# Reading a nanobody interface on an acyl-CoA thioester hydrolase

The target is an acyl-CoA thioester hydrolase from Micrococcales. Its site combines an exposed strand edge with neighbouring helical and loop residues, many of them hydrophobic.

Target sequence: MSGDSAFGYPVDVRFFEVDSLGVVFNMWYLGWCDEAMSAYLEHLGHGYRTLRESGYDAVLRRAELDWVDSLQAFESARVRVRVEHIGSTSFRLGYDIERTSPGERDGQSCAHVSITYVCVTVADRAKAPIPLGLRTALEQDRSGQGVDPAVPARPTCG

Starting nanobody (VHH): QVQLVESGGGVVQTGDSLMLSCTVSGHVSEDNIVGWFRQTPRKQREFVAAINSAINFMIYGNSVKGRFTVSRDNAKNMVYLRMNSLKPEDTAVYFCAVLFNPRLSVVIPENYDYWGQGTQVTVSS

The predicted pose of the binder on its target:
């Protein structure tokens, strides 16, 4: 439908993901982004297994989190994935973590995480260009993110 | 024993940049979190930024998003806060602090184990 061109990955906050004040502690945000990234690459047809089978890996180089609001135990959220930058050997994904729990704060942004990944060879972990298939998929998804969300592209067959 | 000492505060104009330093001494490893907070009179400490340099993970508060950057030089045991595009509302005493327990939220000042004495930043109109 309209307005949702970015890939979304649902999460539910569990009891052991919060600190003693009931607030999600920072490492779980990275964990959710890692799960979302894995699912996102599968969604693009270039999942992590495919990448490694062709001799490549994408490793976290840098992560920045812009904190907005806390998520509480037993709340629900969605991690939306956007392509922020595509370089020669690296790419950056943005993760918008939005509350999906019913109530007045439904849809509220809780955090934005920006993660830079570097492509490396599995054999010797040397930097490598982004594999062509993955690069093409990222470029195509980034182009779709710049399109007016009021008129989404016709869904393709799954 | 952990000791934190801030430096680099001062009086600057709106739009200026300033870099604060935090000298960290004692038993603090690079995977321990160092955070920056600020406080104005009559207000509680506000989270500014934090860093876990072992995994190159930086966290920023909403009010400083896109303007401030935090970094750490582990060889020198220094943590830096570069503040760009300063506004009068950034006027505050800035504190650095260490959080040892990785299972605690970095944005809650009460979770931090050791604090510096603070350095004043004043941004004139």
């Amino acid at each position: 439908m309209s307005g949702d061109s970015a890939f979304g990955y649902p999460v539910d906050v569990r009891f052991f993901e919060v600190d003693s004040l009931g607030v999600v502690f920072n490492m779980w945000y990275l964990g959710w982004c890692d799960e979302a990234m894995s699912a996102y690459l599968e969604h693009l047809g270039h999942g992590y297994r495919t990448l490694r089978e062709s001799g490549y890996d994408a490793v976290l180089r840098r992560a920045e989190l812009d904190w907005v609001d806390s998520l509480q135990a037993f709340e629900s959220a969605r991690v939306r994935v956007r392509v922020e930058h595509i370089g020669s050997t690296s790419f950056r994904l943005g993760y918008d973590i939005e509350r999906t729990s019913p109530g007045e704060r439904d849809g509220q942004s809780c955090a934005h995480v920006s993660i830079t990944y570097v492509c490396v060879t599995v054999a010797d972990r040397a930097k490598a260009p982004i594999p062509l298939g993955l690069r093409t998929a990222l470029e195509q998804d980034r182009s779709g993110q710049g399109v007016d969300p009021a008129v989404p592209a016709r869904p393709t067959c799954g | 024993q952990v000791q934190l000492v801030e430096s680099g505060g001062g009086v600057v104009q709106t739009g200026d940049s300033l870099m604060l330093s935090c000298t960290v001494s004692g038993h603090v490893s690079e995977d321990n979190i160092v955070g920056w907070f600020r406080q104005t009179p009559r207000k509680q400490r506000e989270f500014v930024a934090a860093i876990n340099s072992a995994i190159n993970f930086m966290i920023y508060g909403n009010s400083v998003k896109g303007r401030f950057t935090v970094s750490r030089d582990n060889a020198k045991n220094m943590v830096y806060l570069r503040m760009n595009s300063l506004k009068p509302e950034d006027t505050a005493v800035y504190f650095c602090a260490v959080l040892f327990n990785p299972r605690l939220s970095v944005v809650i000042p009460e979770n931090y184990d050791y604090w510096g004495q603070g350095t004043q930043v004043t941004v004139s109109s």

Every structure and outcome here is computed, and none is measured. Numbering is sequential along each chain and follows no antibody scheme.

Initially, binder N56, M58, Y60 and N62 form backbone hydrogen bonds along target A63, L65 and W67, while CDR3 reaches target D19, L21, F25, N26 and W67. Each candidate makes substitutions in the baseline, the best binder so far, and is compared with it.

## Where the CDRs meet the target's helix and loops

Problem: How does I55->T/V106->G compare with the starting design?

Solution: It underperforms greatly in silico. Contacts of I55 with target M27 and V106 with target N26 give way to an uncertain binding mode. Lost nonpolar surface or glycine's flexibility could be responsible.

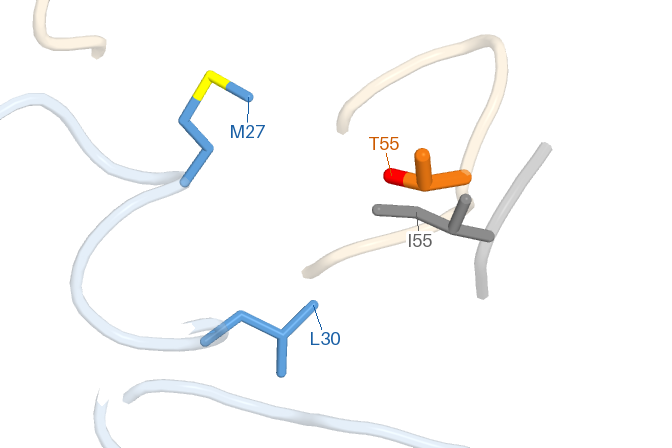
I55->T beside target M27 and L30, with the old side chain gray, the new one orange and target residues blue. Here and below, any dashes link polar atoms that lie close in one sampled model; a bond that most other predictions lack is treated as absent in the text.

Problem: What does I33->F/L108 in place of I108, written I33->F/I108->L, do?

Solution: It outperforms in silico and becomes the baseline. In CDR1, F33 rests against target N26, which I33 only grazes, while L108 keeps the contact with target L21. Binder L104 gains a backbone hydrogen bond to target N26, and binder E110 meets target L21. The larger ring may fill a gap.

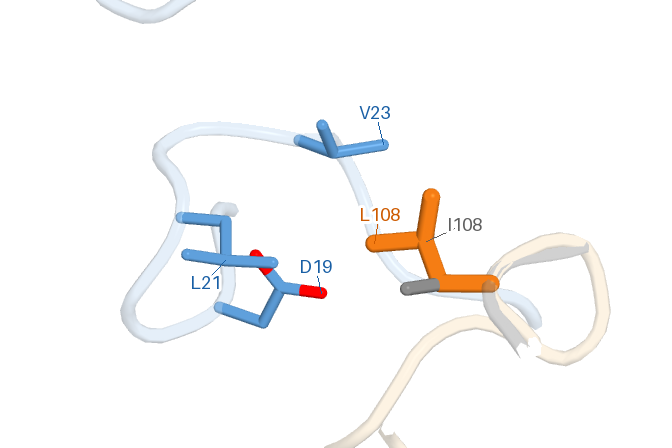
I108->L near target D19, L21 and V23.

Problem: How does F57->I/P102->L/S105->Q fare?

Solution: It underperforms by a wide margin and cannot be placed reliably. Baseline F57 nestles among target N26, M27, L30, A63 and L65, whereas P102 and S105 only skim the surface. Losing the ring is a plausible but unisolated cause.

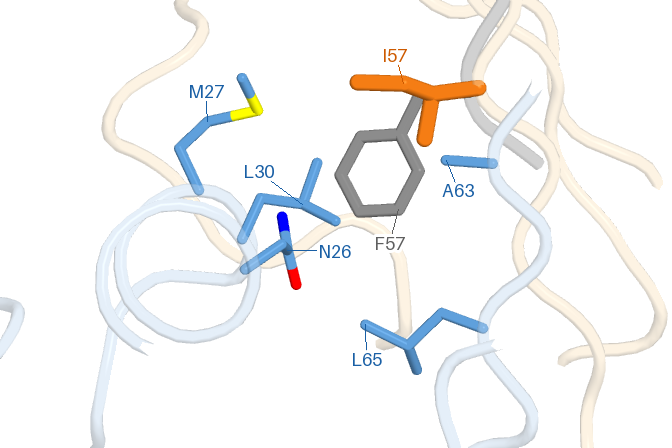
F57->I among target N26, M27, L30, A63 and L65.

Problem: What follows from F33->M alone?

Solution: The candidate underperforms in silico. Methionine only brushes target N26, and binder L104 loses its hydrogen bond there, although binder Y60 gains contact with target E64. A rigid ring seems to support this corner better than a flexible chain.

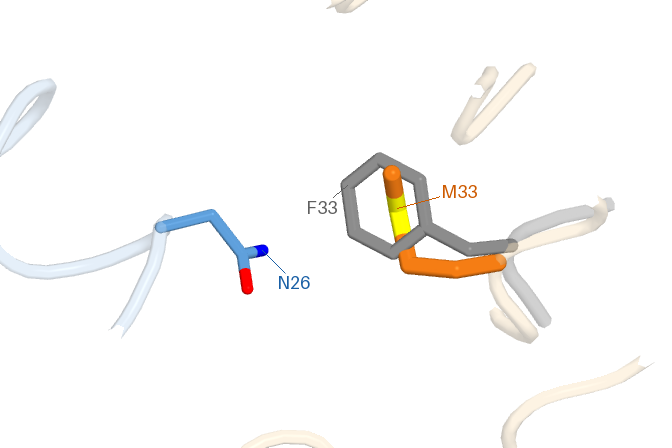
F33->M beside target N26.

Problem: What happens with N56->G/F57->W in CDR2?

Solution: It underperforms severely, with no dependable predicted complex. Baseline N56 hydrogen-bonds to the backbone of target R61 and A63. Glycine may loosen that pairing, or tryptophan may crowd the space F57 occupies.

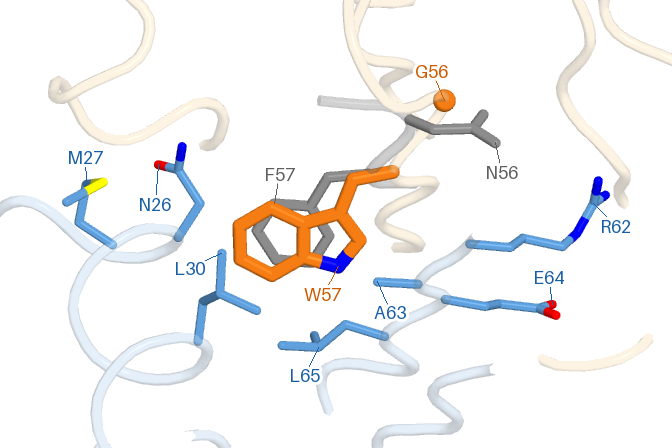
N56->G/F57->W near target M27, L30, R62, A63 and L65.

## CDR3 and the aromatic patch

Problem: Where does N56->S/S105->N/L108->V stand against the baseline?

Solution: It underperforms heavily in silico. N105 gains contact with target V23, F25 and W67 and bonds to the backbone of target V24. However, S56 lacks the bond to target R61, and binder E110 leaves target L21, which V108 still touches. These losses may outweigh the gains.

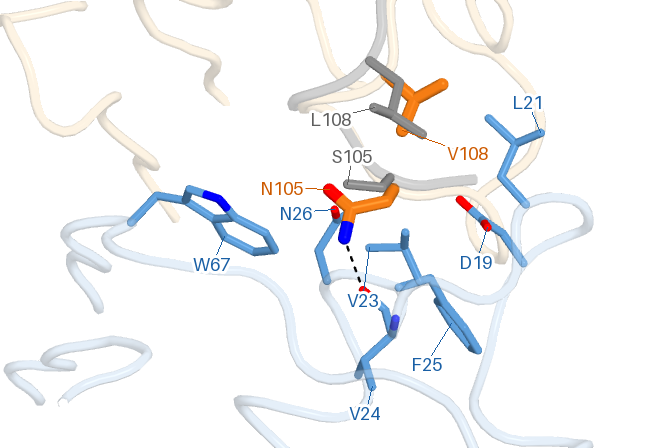
S105->N/L108->V near target L21, V23, V24, F25 and W67.

Problem: What is the effect of P102->F/R103->V/S105->Y?

Solution: The candidate underperforms sharply. Y105 lies against target V23 and F25 and hydrogen-bonds to target W67, while F102 stays peripheral and position 103 trades target F25 for V24. Binder V107 loses target W67, and binder L108 and E110 lose target L21, suggesting a displaced loop.

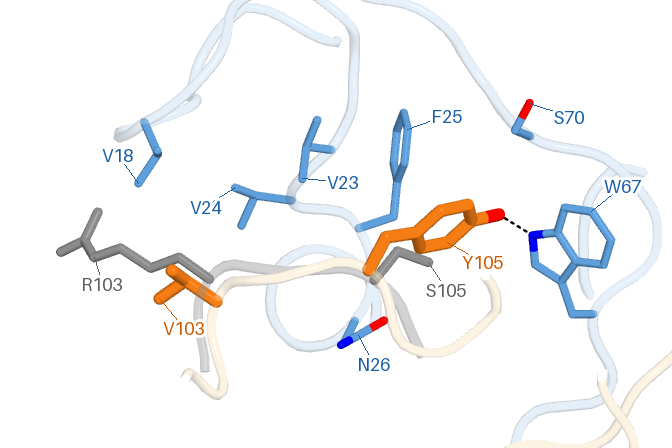
R103->V/S105->Y near target V23, V24, F25 and W67.

Problem: How does the single substitution V107->P fare?

Solution: It underperforms greatly in silico. Proline preserves the contact with target W67, but binder F33 and L104 lose their interactions with target N26, and binder L108 leaves target L21. Proline's restricted backbone probably reshapes CDR3.

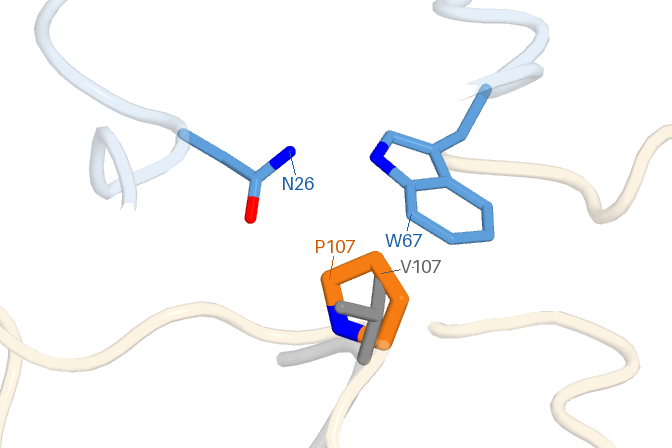
V107->P with target N26 and W67.

Problem: What does S105->F do by itself?

Solution: It outperforms the baseline in silico and is carried forward. Where serine makes only glancing contact, phenylalanine settles against target F25, N26, Y29 and W67. Binder Y60 gains target E64, while binder F57, I59 and V106 lose their packing against target N26. Burying a nonpolar ring among aromatic neighbours apparently repays that cost.

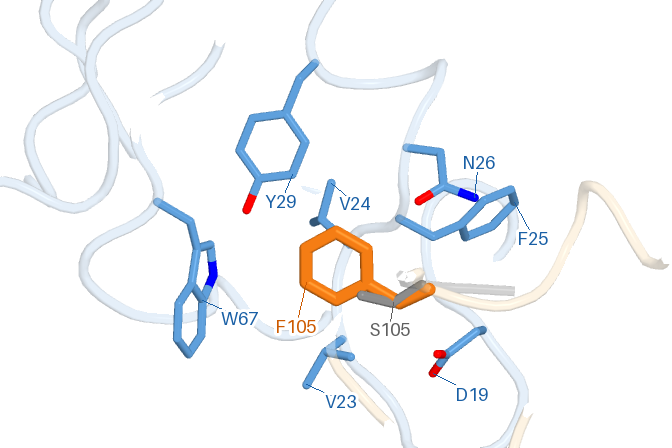
S105->F among target F25, N26, Y29 and W67.

## The strand edge and the flanking loop

Problem: How does M58->W/L104->K compare?

Solution: It underperforms by far, and its placement is uncertain. Baseline M58 lies across target R62 and E64 while pairing with the strand, and the L104 backbone bonds to target N26. Either the bulky indole or the added charge might disturb these arrangements.

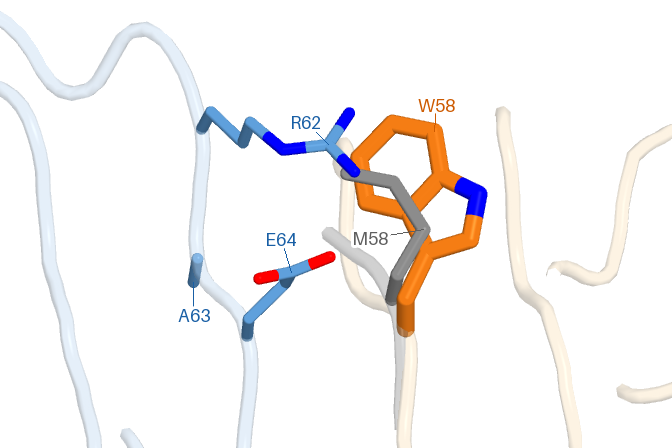
M58->W beside target R62, A63 and E64.

Problem: What comes of I55->N/L108->M?

Solution: It roughly ties in silico, so the baseline stays. M108 reaches target V23 as well as L21, and other gains include a backbone bond from binder P102 to target N26. Meanwhile, N55 lets go of target M27, and binder N56 loses target R61 and R62. Gains and losses appear to cancel.

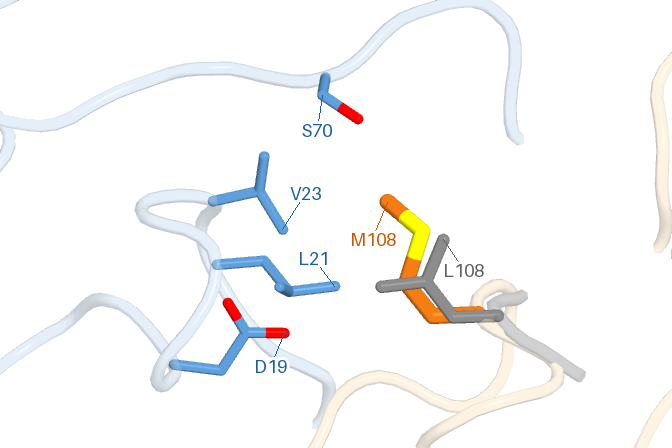
L108->M near target D19, L21, V23 and S70.

Problem: How does F57->I/L108->Y perform?

Solution: This pair underperforms heavily. Y108 keeps target L21, adds target V23 and hydrogen-bonds to target S70. I57 retains target L30 and A63 but loses target M27 and L65, suggesting that a smaller, branched side chain underfills this hollow.

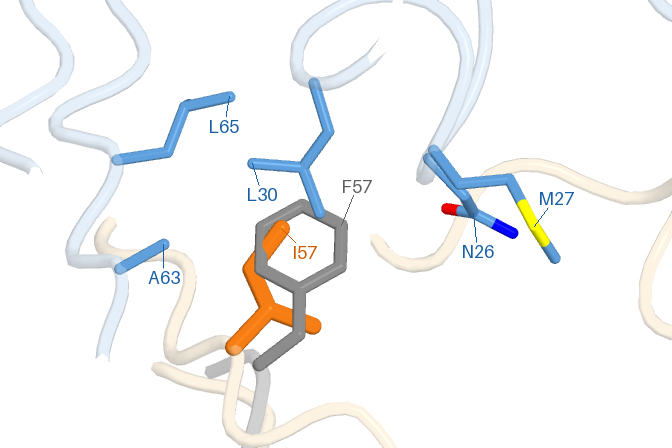
F57->I with target M27, L30, A63 and L65.

Problem: What is the result of V107->Y/L108->F?

Solution: In silico it underperforms greatly, leaving no trustworthy binding geometry. Baseline V107 touches target W67, and L108 touches target L21. Adjacent rings may be too bulky here, though neither is tested alone.

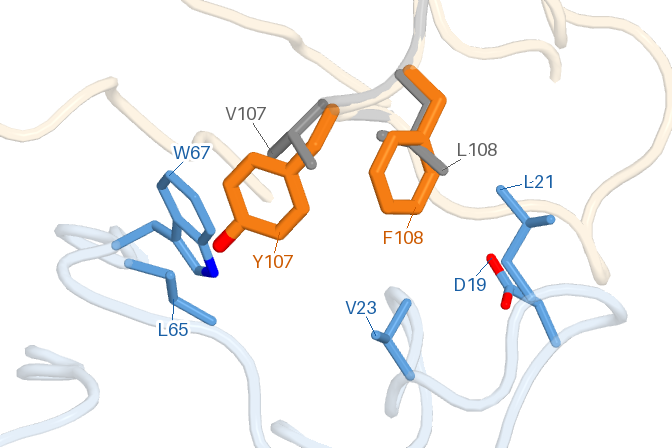
V107->Y/L108->F overlaid on the baseline pose, near target L21, V23, L65 and W67.

## CDR2 and CDR3 across the site

Problem: How does F57->L/P102->L/F105->L fare?

Solution: It underperforms the baseline. L57 keeps only target L30 and A63, L105 keeps only target W67, and L102 remains marginal. Binder I59 and V106 regain target N26, but binder L108 loses target L21. Leucine is hydrophobic, yet seemingly cannot span what the rings cover.

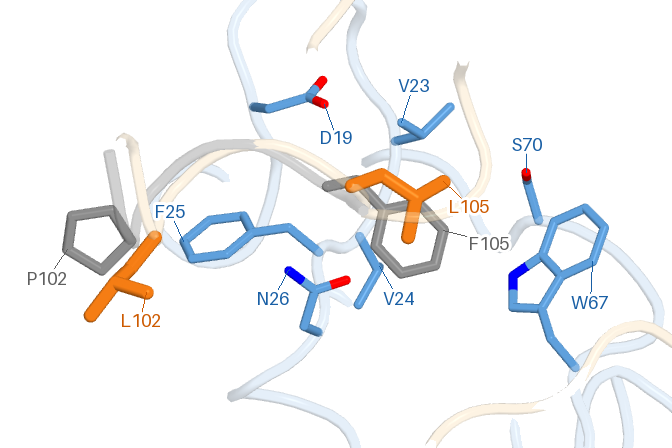
P102->L/F105->L near target F25, N26 and W67.

Problem: What happens with N52->L/L104->H/L108->I?

Solution: The candidate outperforms in silico and becomes the baseline. L52 lightly meets target M27, whereas N52 has no stable partner. H104 keeps the backbone bond to target N26, I108 stays against target L21, and binder F105 loses target N26. These modest shifts do not explain the gain.

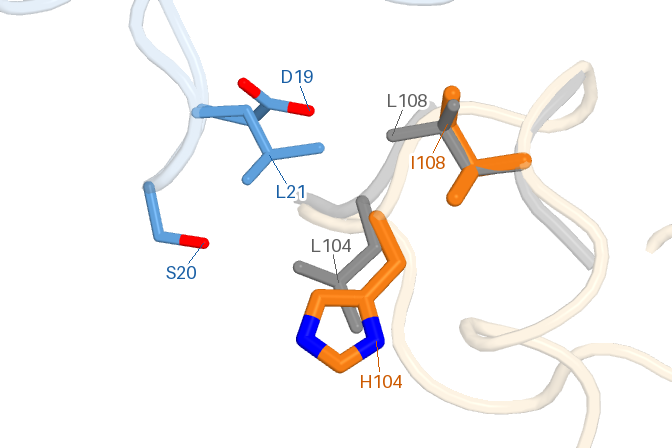
L104->H/L108->I near target D19, S20 and L21.

Problem: Where does N56->D/F105->I stand?

Solution: It underperforms by a large margin. D56 forms a salt bridge with target R62 but loses the bond to the backbone of target R61, plausibly because aspartate lacks asparagine's amide donor. I105 holds target W67 while giving up target F25 and Y29. Either loss could matter.

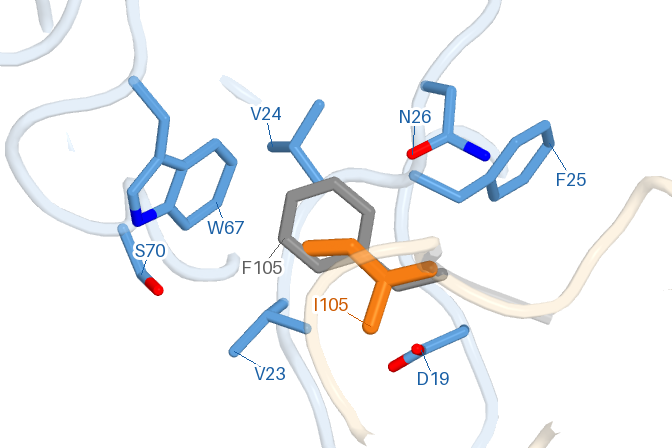
F105->I near target V23, F25, N26 and W67.

Problem: What does F57->K/I59->W/F105->M do?

Solution: It underperforms severely in silico, and no reliable complex emerges. The candidate removes the rings facing target L30 and F25 and enlarges the side chain against target L65. Placing lysine's charge in a largely nonpolar hollow may add to the cost.

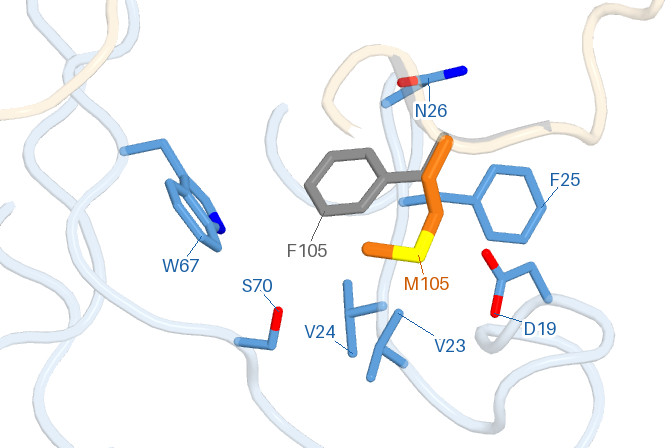
F105->M overlaid on the baseline pose, near target F25, N26 and W67.

Problem: How does F57->I/R103->V/V106->Y compare?

Solution: It underperforms greatly, with its position on the target unresolved. In the baseline, F57 fills its hollow, R103 leans on target F25 and the V106 backbone bonds to target N26. Disturbing any of these could contribute.

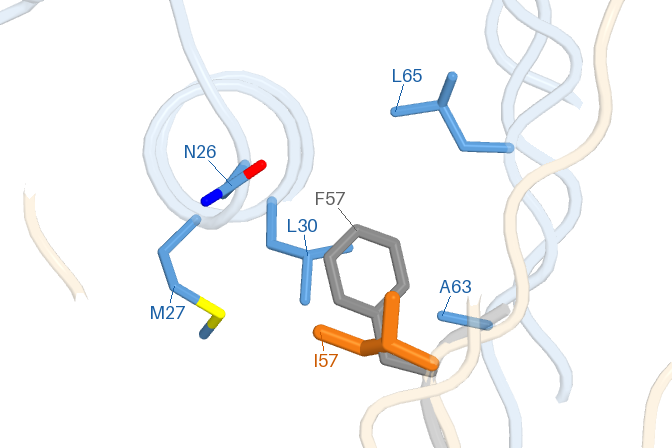
F57->I overlaid on the baseline pose, among target N26, M27, L30, A63 and L65.

## The whole interface

The best design carries I33->F/N52->L/L104->H/S105->F, with position 108 back at isoleucine. It far outperforms the start in silico, and its interface is predicted with confidence.

Final sequence: QVQLVESGGGVVQTGDSLMLSCTVSGHVSEDNFVGWFRQTPRKQREFVAAILSAINFMIYGNSVKGRFTVSRDNAKNMVYLRMNSLKPEDTAVYFCAVLFNPRHFVVIPENYDYWGQGTQVTVSS

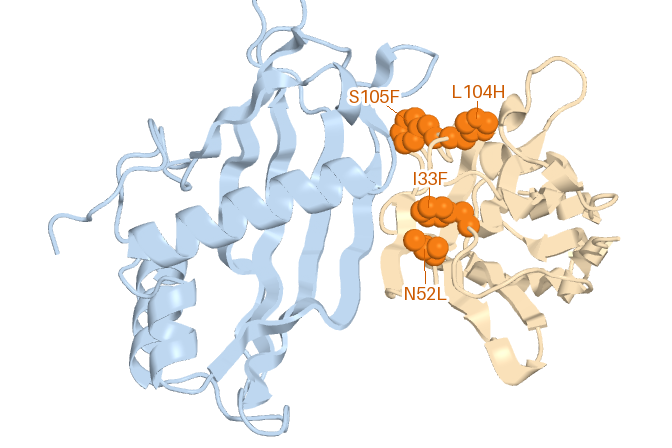
The final complex, with the target pale blue, the binder pale orange and side chains that differ from the start as orange spheres.

The predictions favor a binder whose residues 56, 58, 60 and 62 pair through their backbones with target A63, L65 and W67, with asparagine at 56 also bonding to target R61. Beside this strand, they favor phenylalanine at binder 105, against target F25, Y29 and W67, and at binder 33, against target N26. Single substitutions support both choices. Binder F57 also appears important, covering target M27, L30, A63 and L65: every candidate replacing it underperforms, though always with other substitutions present.

In CDR3, the favored loop offers backbone hydrogen bonds from positions 102, 104 and 106 to target N26. It places moderate aliphatic side chains at 107 and 108, against target W67 and L21 respectively. Binder L52, H104 and I108 are supported only as a group.

The predictions argue against proline at binder 107 and, less directly, against aliphatic or charged replacements for F57, aliphatic replacements for F105, and extra bulk at 58, 107 or 108. A new hydrogen bond or salt bridge is not expected to help when established contacts are lost alongside it.